# Mutating a minibinder against a Shewanella DUF1579 protein

The target is a DUF1579 domain-containing protein from Shewanella, or possibly one domain of it.

Target sequence: MILSCSKYGLLYCLFLCFPITSWAERANFSEFCSALDGQWQGSSAKSKQKPVQTKINANCSDDRRQLILTVNPSAKHPLSETWWFRARGEAISLIYFDGVDEDKSQLFSLYHHQGSYSLLGEGELNSRPAMIQLRFDQKEVGWLWLQNIQYLDDDTDRYLFYRGIEMLPAAEQ

Starting binder sequence: SNILTINIIVMVIIEDDDGNEISGVYFYEYEIDKDGDDVDDEIEKKVDKAEDEVEEDTGSDDMEIEVEVSDN

Predicted complex (target, then binder):
């Protein structure tokens, strides 16, 4: 008798047969990856600085496990950046090239709340250890990408704004 | 004393050299003494200053402003 298990055993087997999956966390990166996929345009600026028009090409791989962004400012001497995010189990690996220096590598944790994605990870800025926050706030149209830094070597216990980038849908080429 | 961090985001519509409407985004970060006199007036002054600077730089008053206050 296939149902000789008690009614609690059958119900318990049903719960155990449903996939209880950690891919919900992988789907979180895949959701982030898919959400940012596309061609974007807007402006980029640091605090109190004049904005520079910028184009972003974001390519989410077909398996949704890699997101490659190129950031292309419209400047007299443009330096294009490459941001390569990869799902690595529960962490997100970044390889980042600023157009000049050696590639930098770091790990992030990914969070999603109230229409915003946040990546938090320890790194360096200006040779100082820092927590780095990459925040992508969804807007009515496109995204606002904020990059914030919390230095770890002083008594400033708060994130400081480093740079923001406006990501409006670009016209197809 | 405690610090409030004020992040002001000014989104402005401007006209490029070819007459097209484009978007610009300016960012202003300030620190205000939480224990100071009339914190709300200080925030308003910083917002007004940011608006004035963006209008002077762009010639546009077609703006949308977001203010984020962080209590650290």

All structures and binding effects here are model predictions, and experiments might show something different.

## 1. D57G and E68F

As a result of D57G and E68F in the starting binder, much of the predicted affinity was lost. D57, in the binder's helix, had formed a salt bridge with target K50, and E68, in its third strand, had formed one with target R135. Neither glycine nor phenylalanine can replace that negative charge, and glycine also tends to loosen a helix. The candidate could not be placed reliably on the target, and either mutation might have been responsible. The starting design remained the parent, the best design so far and the basis for the next candidate.

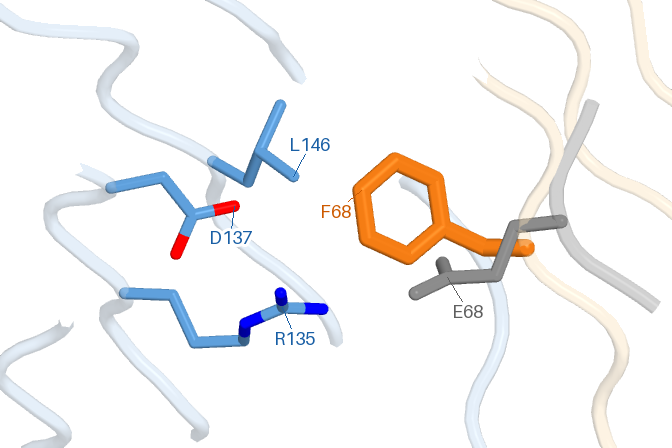
E68F is shown near target R135, D137 and L146, with the old side chain in gray, the new one in orange and the target's residues in blue. Throughout, dashed lines are the polar contacts of just the one model drawn; the text follows the consensus of the predictions, so the two can differ.

## 2. I3W and F27N

The I3W and F27N variant was predicted to be far less able to bind the target. I3, in the first strand, had only grazed target R158. F27, in the second, had nestled among target A45, L144, L146, F161 and G164 while its backbone hydrogen-bonded to that of target K48. A small, polar asparagine is a poor match for such a hydrophobic pocket, although the bulky tryptophan may have contributed too. No trustworthy binding mode emerged, and both mutations were discarded.

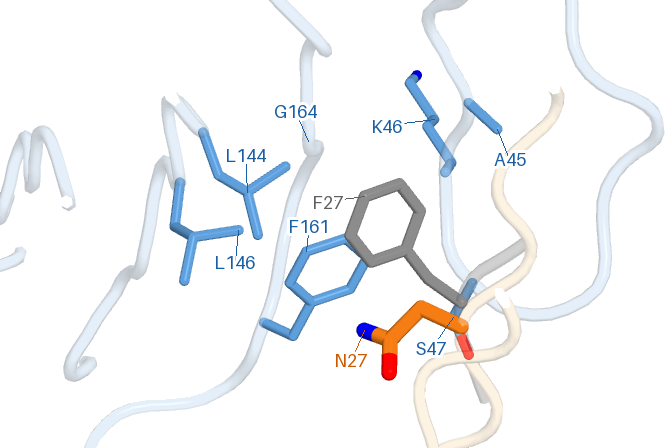
F27N is shown among target A45, L144, L146, F161 and G164, with the variant overlaid on the parent's pose.

## 3. M11Y

Against the parent, M11Y was predicted to make a better binder. M11, in the first strand, had made no lasting contact with the target. The tyrosine rested against target E166, while binder V25 lost its own contact with that residue. A broad ring with a polar tip plausibly suited this charged surface better than methionine did. M11Y was carried forward.

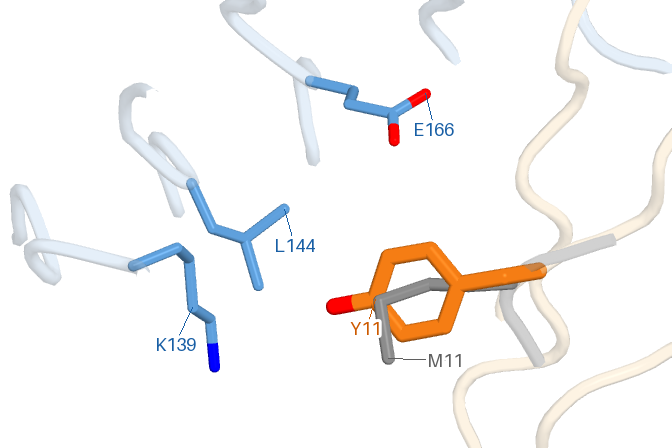
M11Y is shown with target K139, L144 and E166.

## 4. E29Y and E68F

E29Y and E68F sharply weakened predicted binding. E29, in the second strand, had lain against target L160 and F161, with hydrogen bonds from its backbone to target S47 and from its side chain to the backbone of F161. In the candidate, the binder shifted: Y29 met target M131, and F68 gave up the salt bridge with target R135 to touch target A24. The rings found new partners, but apparently at the cost of the polar links that had positioned the binder. The damage could not be apportioned between them, and neither was kept.

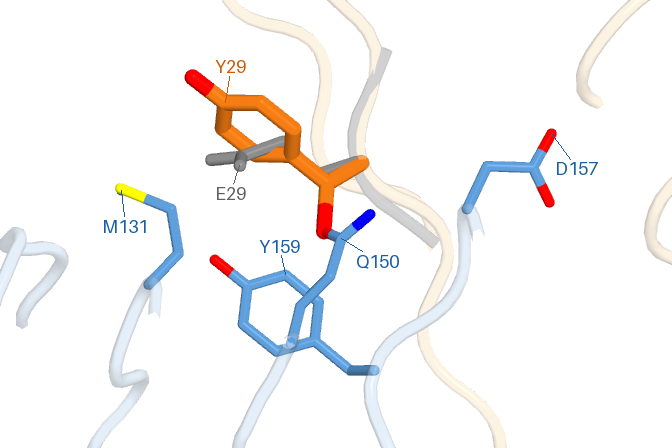
E29Y is shown near target M131, Q150, D157 and Y159, with the parent overlaid on the new pose.

## 5. I22E and S70T

With I22E and S70T, affinity was predicted to rise. I22, in the second strand, had only brushed target Q53. The glutamate lay against Q53 and hydrogen-bonded to it, as a carboxylate readily does with a glutamine amide, although binder S23 lost its hydrogen bond to target E166. Position 70, in the third strand, made no persistent contact as either serine or threonine. Threonine generally favors strands, however, so the gain could have come from either mutation. Both entered the parent.

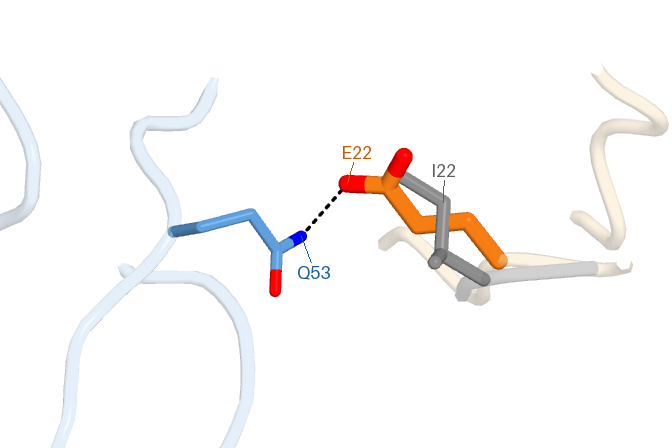
I22E is shown beside target Q53.

## 6. F27V and D57Y

The F27V and D57Y variant was expected to bind far less well than the parent. Valine is hydrophobic, but probably too short to fill the space F27 had occupied between target A45, L144, L146, F161 and G164. Tyrosine removed the negative charge from helix position 57, which had rested against target K50. The complex could not be modelled with confidence, so the separate effects stayed unknown. The parent was retained.

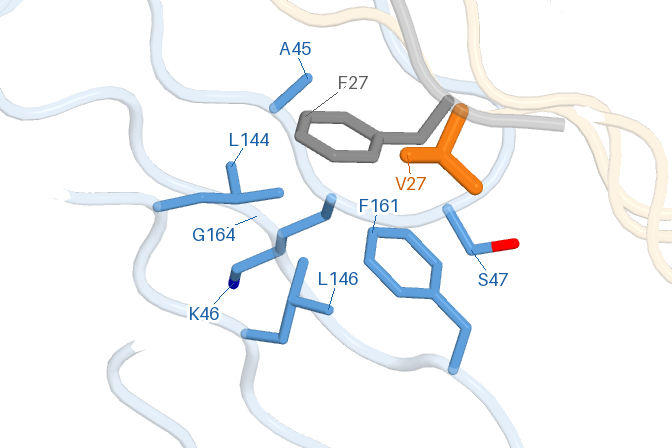
F27V is shown among target A45, L144, L146, F161 and G164.

## 7. F27W

Compared with the parent, F27W was predicted to give a much poorer binder. No dependable pose was found, and this time the loss could be traced to position 27 alone. Tryptophan is aromatic like phenylalanine, but its larger double ring may not have fitted the pocket bounded by target A45, L144, L146, F161 and G164. Aromatic character alone did not seem to be enough, and F27 stayed.

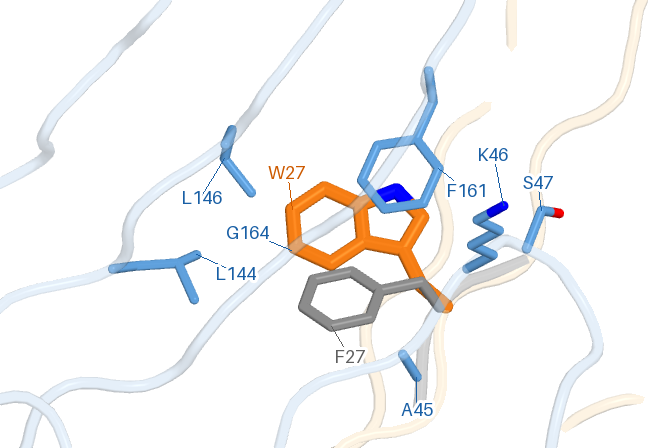
F27W is shown among target A45, L144, L146, F161 and G164, with the variant overlaid on the parent's pose.

## 8. N7G and D57N

N7G and D57N greatly reduced modelled binding. N7, in the first strand, had made only glancing contact with target F161, but a glycine there could have destabilized the binder's sheet. Asparagine at position 57 preserved the shape of aspartate while removing its charge next to target K50. Again there was no convincing placement on the target, and the pair was dropped. Every replacement of D57 had fared badly, but always alongside another mutation, so its importance was only suggested.

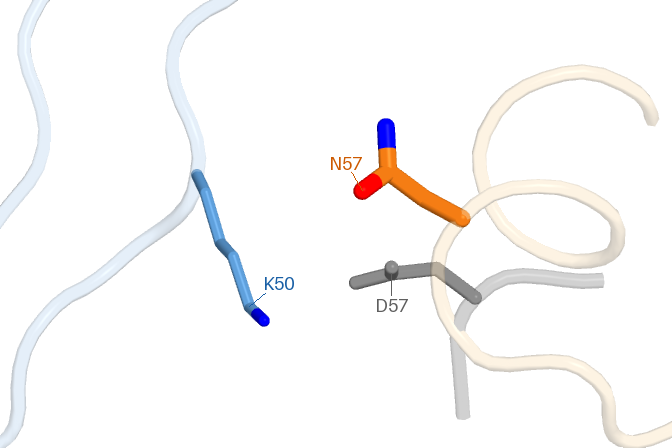
D57N is shown beside target K50.

## 9. G24A and K49E

As a result of G24A and K49E, the binder gained predicted affinity. G24, in the second strand, had scarcely reached target S43. Alanine added a methyl group that settled against target P51, and binder E29 gained a backbone hydrogen bond to target K48. Alanine may have both filled a small gap and stiffened the strand.

Position 49, in the helix, had no stable target contact before or after. Its charge reversal might still have helped at a distance, given the target's K46, K48 and K50, so neither mutation could take sole credit. Both were carried forward.

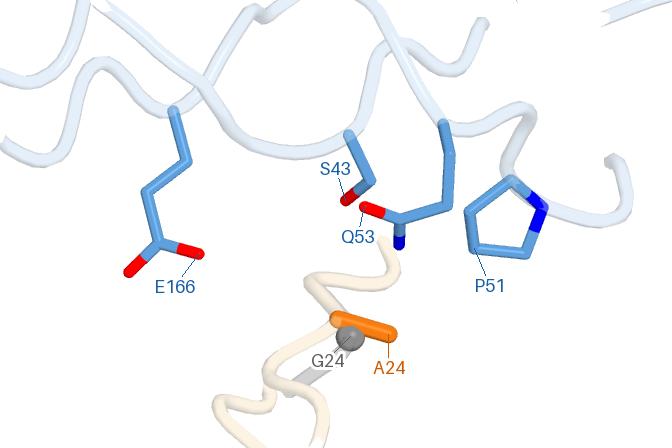
G24A is shown with target S43, P51, Q53 and E166.

## 10. E29V and D71T

The E29V and D71T variant was predicted to be less able to bind. V29 kept the backbone hydrogen bond to target S47 and touched target S47 and F161. It lost the contact with target L160 and the hydrogen bonds to target K48 and the F161 backbone, the last of which a valine side chain cannot make. Position 71, in the third strand, had no regular target partner in either form.

Other contacts were reshuffled: binder E68 switched its salt bridge from target R135 to K139, which binder E66 released, and binder T5 and N72 gained hydrogen bonds. The lost polar anchor at position 29 was the likelier cause of the decline, though it was not tested alone. Neither mutation was adopted.

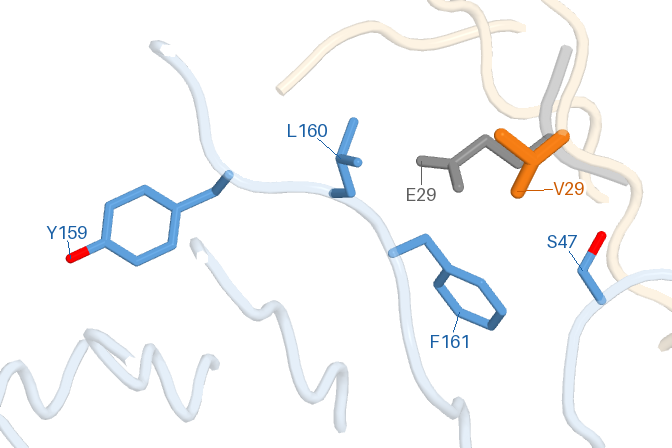
E29V is shown with target S47, Y159, L160 and F161.

## 11. E22V

Against the parent, E22V left predicted binding essentially unchanged. Valine gave up the hydrogen bond to target Q53 and only skimmed that residue, while binder Y11 regained closer contact with target E166. That contact, or valine's preference for strands, may have offset the loss. The result suggested that the hydrogen bond was dispensable, and cautioned against crediting it with the gain in candidate 5. The parent kept E22.

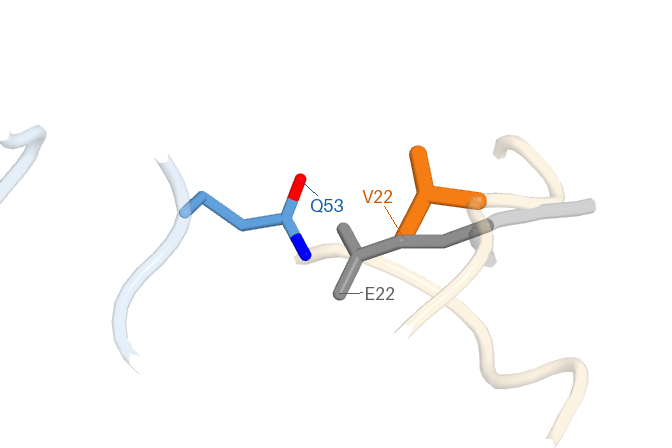
E22V is shown beside target Q53.

## 12. S23F and D71E

S23F and D71E severely weakened predicted binding. S23, in the second strand, had hydrogen-bonded to target Q53 through its backbone and, in this parent, once again to target E166. Phenylalanine kept the backbone bond and reached target L168, but had no hydroxyl to offer E166. Binder I3 also lost contact with target R158. Since position 71 still had no steady partner, the large nonpolar ring beside a carboxylate was the more plausible cause. Both mutations were set aside.

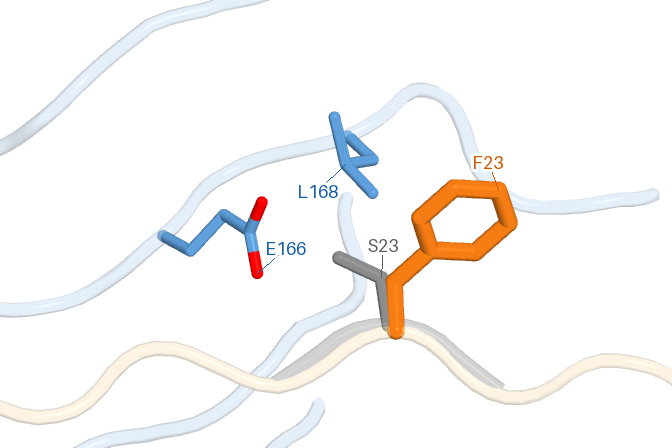
S23F is shown with target E166 and L168.

## 13. V25L

As a result of V25L, predicted affinity fell. The leucine preserved this second-strand position's backbone hydrogen bond to target S43 and added contact with target E166. However, binder F27 lost touch with target L146, and binder E29 lost its backbone bond to target K48. The longer side chain may have nudged the strand out of place, trading one new contact for more valuable ones further along. V25 was retained.

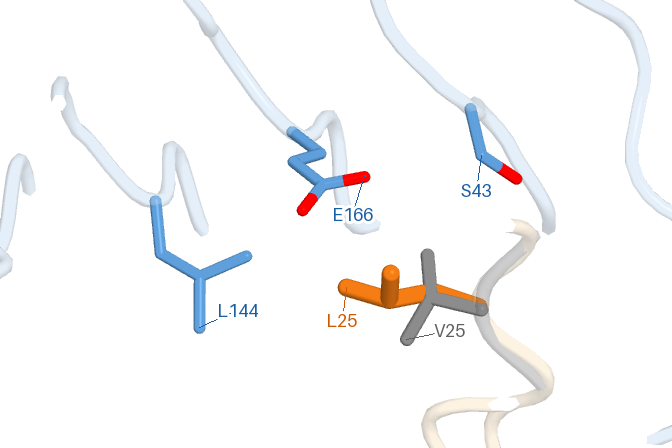
V25L is shown with target S43, L144 and E166, with the parent overlaid on the new pose.

## 14. Y11V

The Y11V variant was expected to bind the target less well. In this parent, Y11 had lightly touched target K139, L144 and E166. Valine grazed only E166, and a new contact between binder I9 and target L144 did not make up the difference. Tyrosine had now outperformed both methionine and valine, perhaps because its ring covered more of this mixed surface, though such light contacts explained the preference only in part. Y11 stayed.

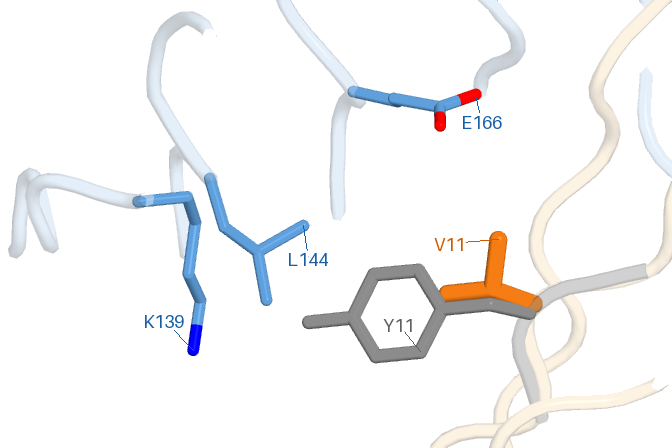
Y11V is shown with target K139, L144 and E166.

## 15. F27M

Relative to the parent, F27M was predicted to produce a far poorer binder. Methionine kept the backbone bond to target K48 and the contacts with target F161 and G164, and also reached target R163. It lost target A45, L144 and L146, a loss that new contacts from binder N7 and I9 to F161 did not redeem. A slim, flexible chain apparently could not span the pocket as the flat phenyl ring had. The mutation was rejected.

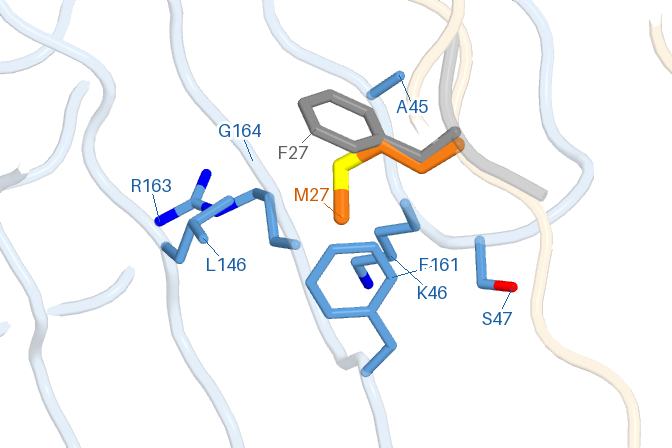
F27M is shown among target A45, L146, F161, R163 and G164.

## 16. N7D and D71N

N7D and D71N had no appreciable effect on predicted binding. Aspartate at position 7 brushed target F161 just as asparagine had, and position 71 remained without a consistent target contact. Both swaps preserved side-chain shape at sites that did little at the interface, and together they preserved the net charge, which probably explained the tolerance. The parent was left as it was.

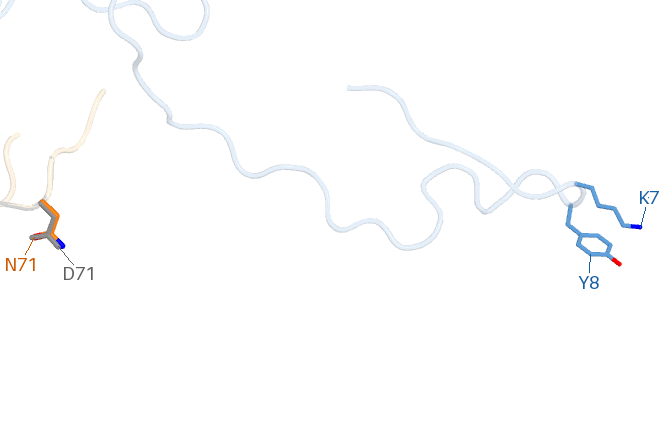
D71N is shown with target K7 and Y8.

## The resulting design

The best design overall was candidate 9, which carried M11Y, I22E, G24A, K49E and S70T. It was predicted to bind far better than the starting design, with a confidently modelled interface.

Final binder sequence: SNILTINIIVYVIIEDDDGNEESAVYFYEYEIDKDGDDVDDEIEKKVDEAEDEVEEDTGSDDMEIEVEVTDN

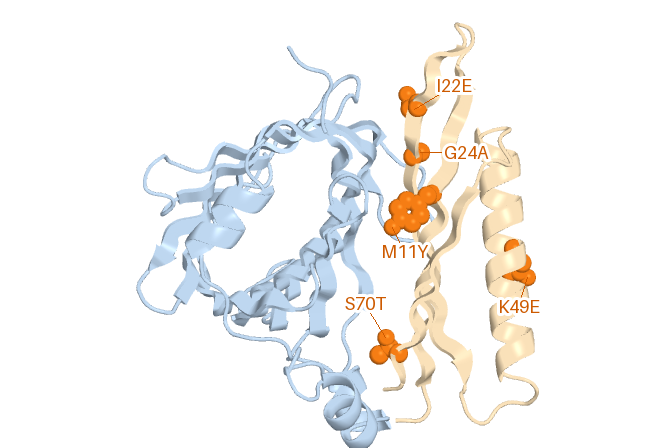
The whole final complex is shown with the target in pale blue, the binder in pale orange and the side chains that differ from the start as orange spheres.

## What this target wants from a binder

The predictions favored an interface carried by the binder's second strand, with backbone hydrogen bonds from S23, V25, F27 and E29 to target Q53, S43, K48 and S47. The clearest requirement was phenylalanine at position 27, in the pocket formed by target A45, L144, L146, F161 and G164. Tryptophan and methionine each caused a large predicted loss alone, as did asparagine and valine in combination with other mutations.

Single mutations also supported tyrosine at position 11 and valine over leucine at position 25, while position 22 accepted either glutamate or valine. Paired mutations gave less certain support to a small hydrogen-bonding serine at 23 near target E166, alanine at 24 against target P51, and glutamate at 29 to reach the backbone of target F161.

Around this strand, the favored design set acidic side chains against the target's basic ones: binder E31 with R158, D57 with K50, E66 with K139 and E68 with R135. Candidates that replaced D57 or E68 all fared badly, though neither was changed alone. Overall, the predictions favored modest additions around a preserved central strand, and argued against resizing F27, crowding positions 23 and 25, or exchanging polar anchors for hydrophobic bulk.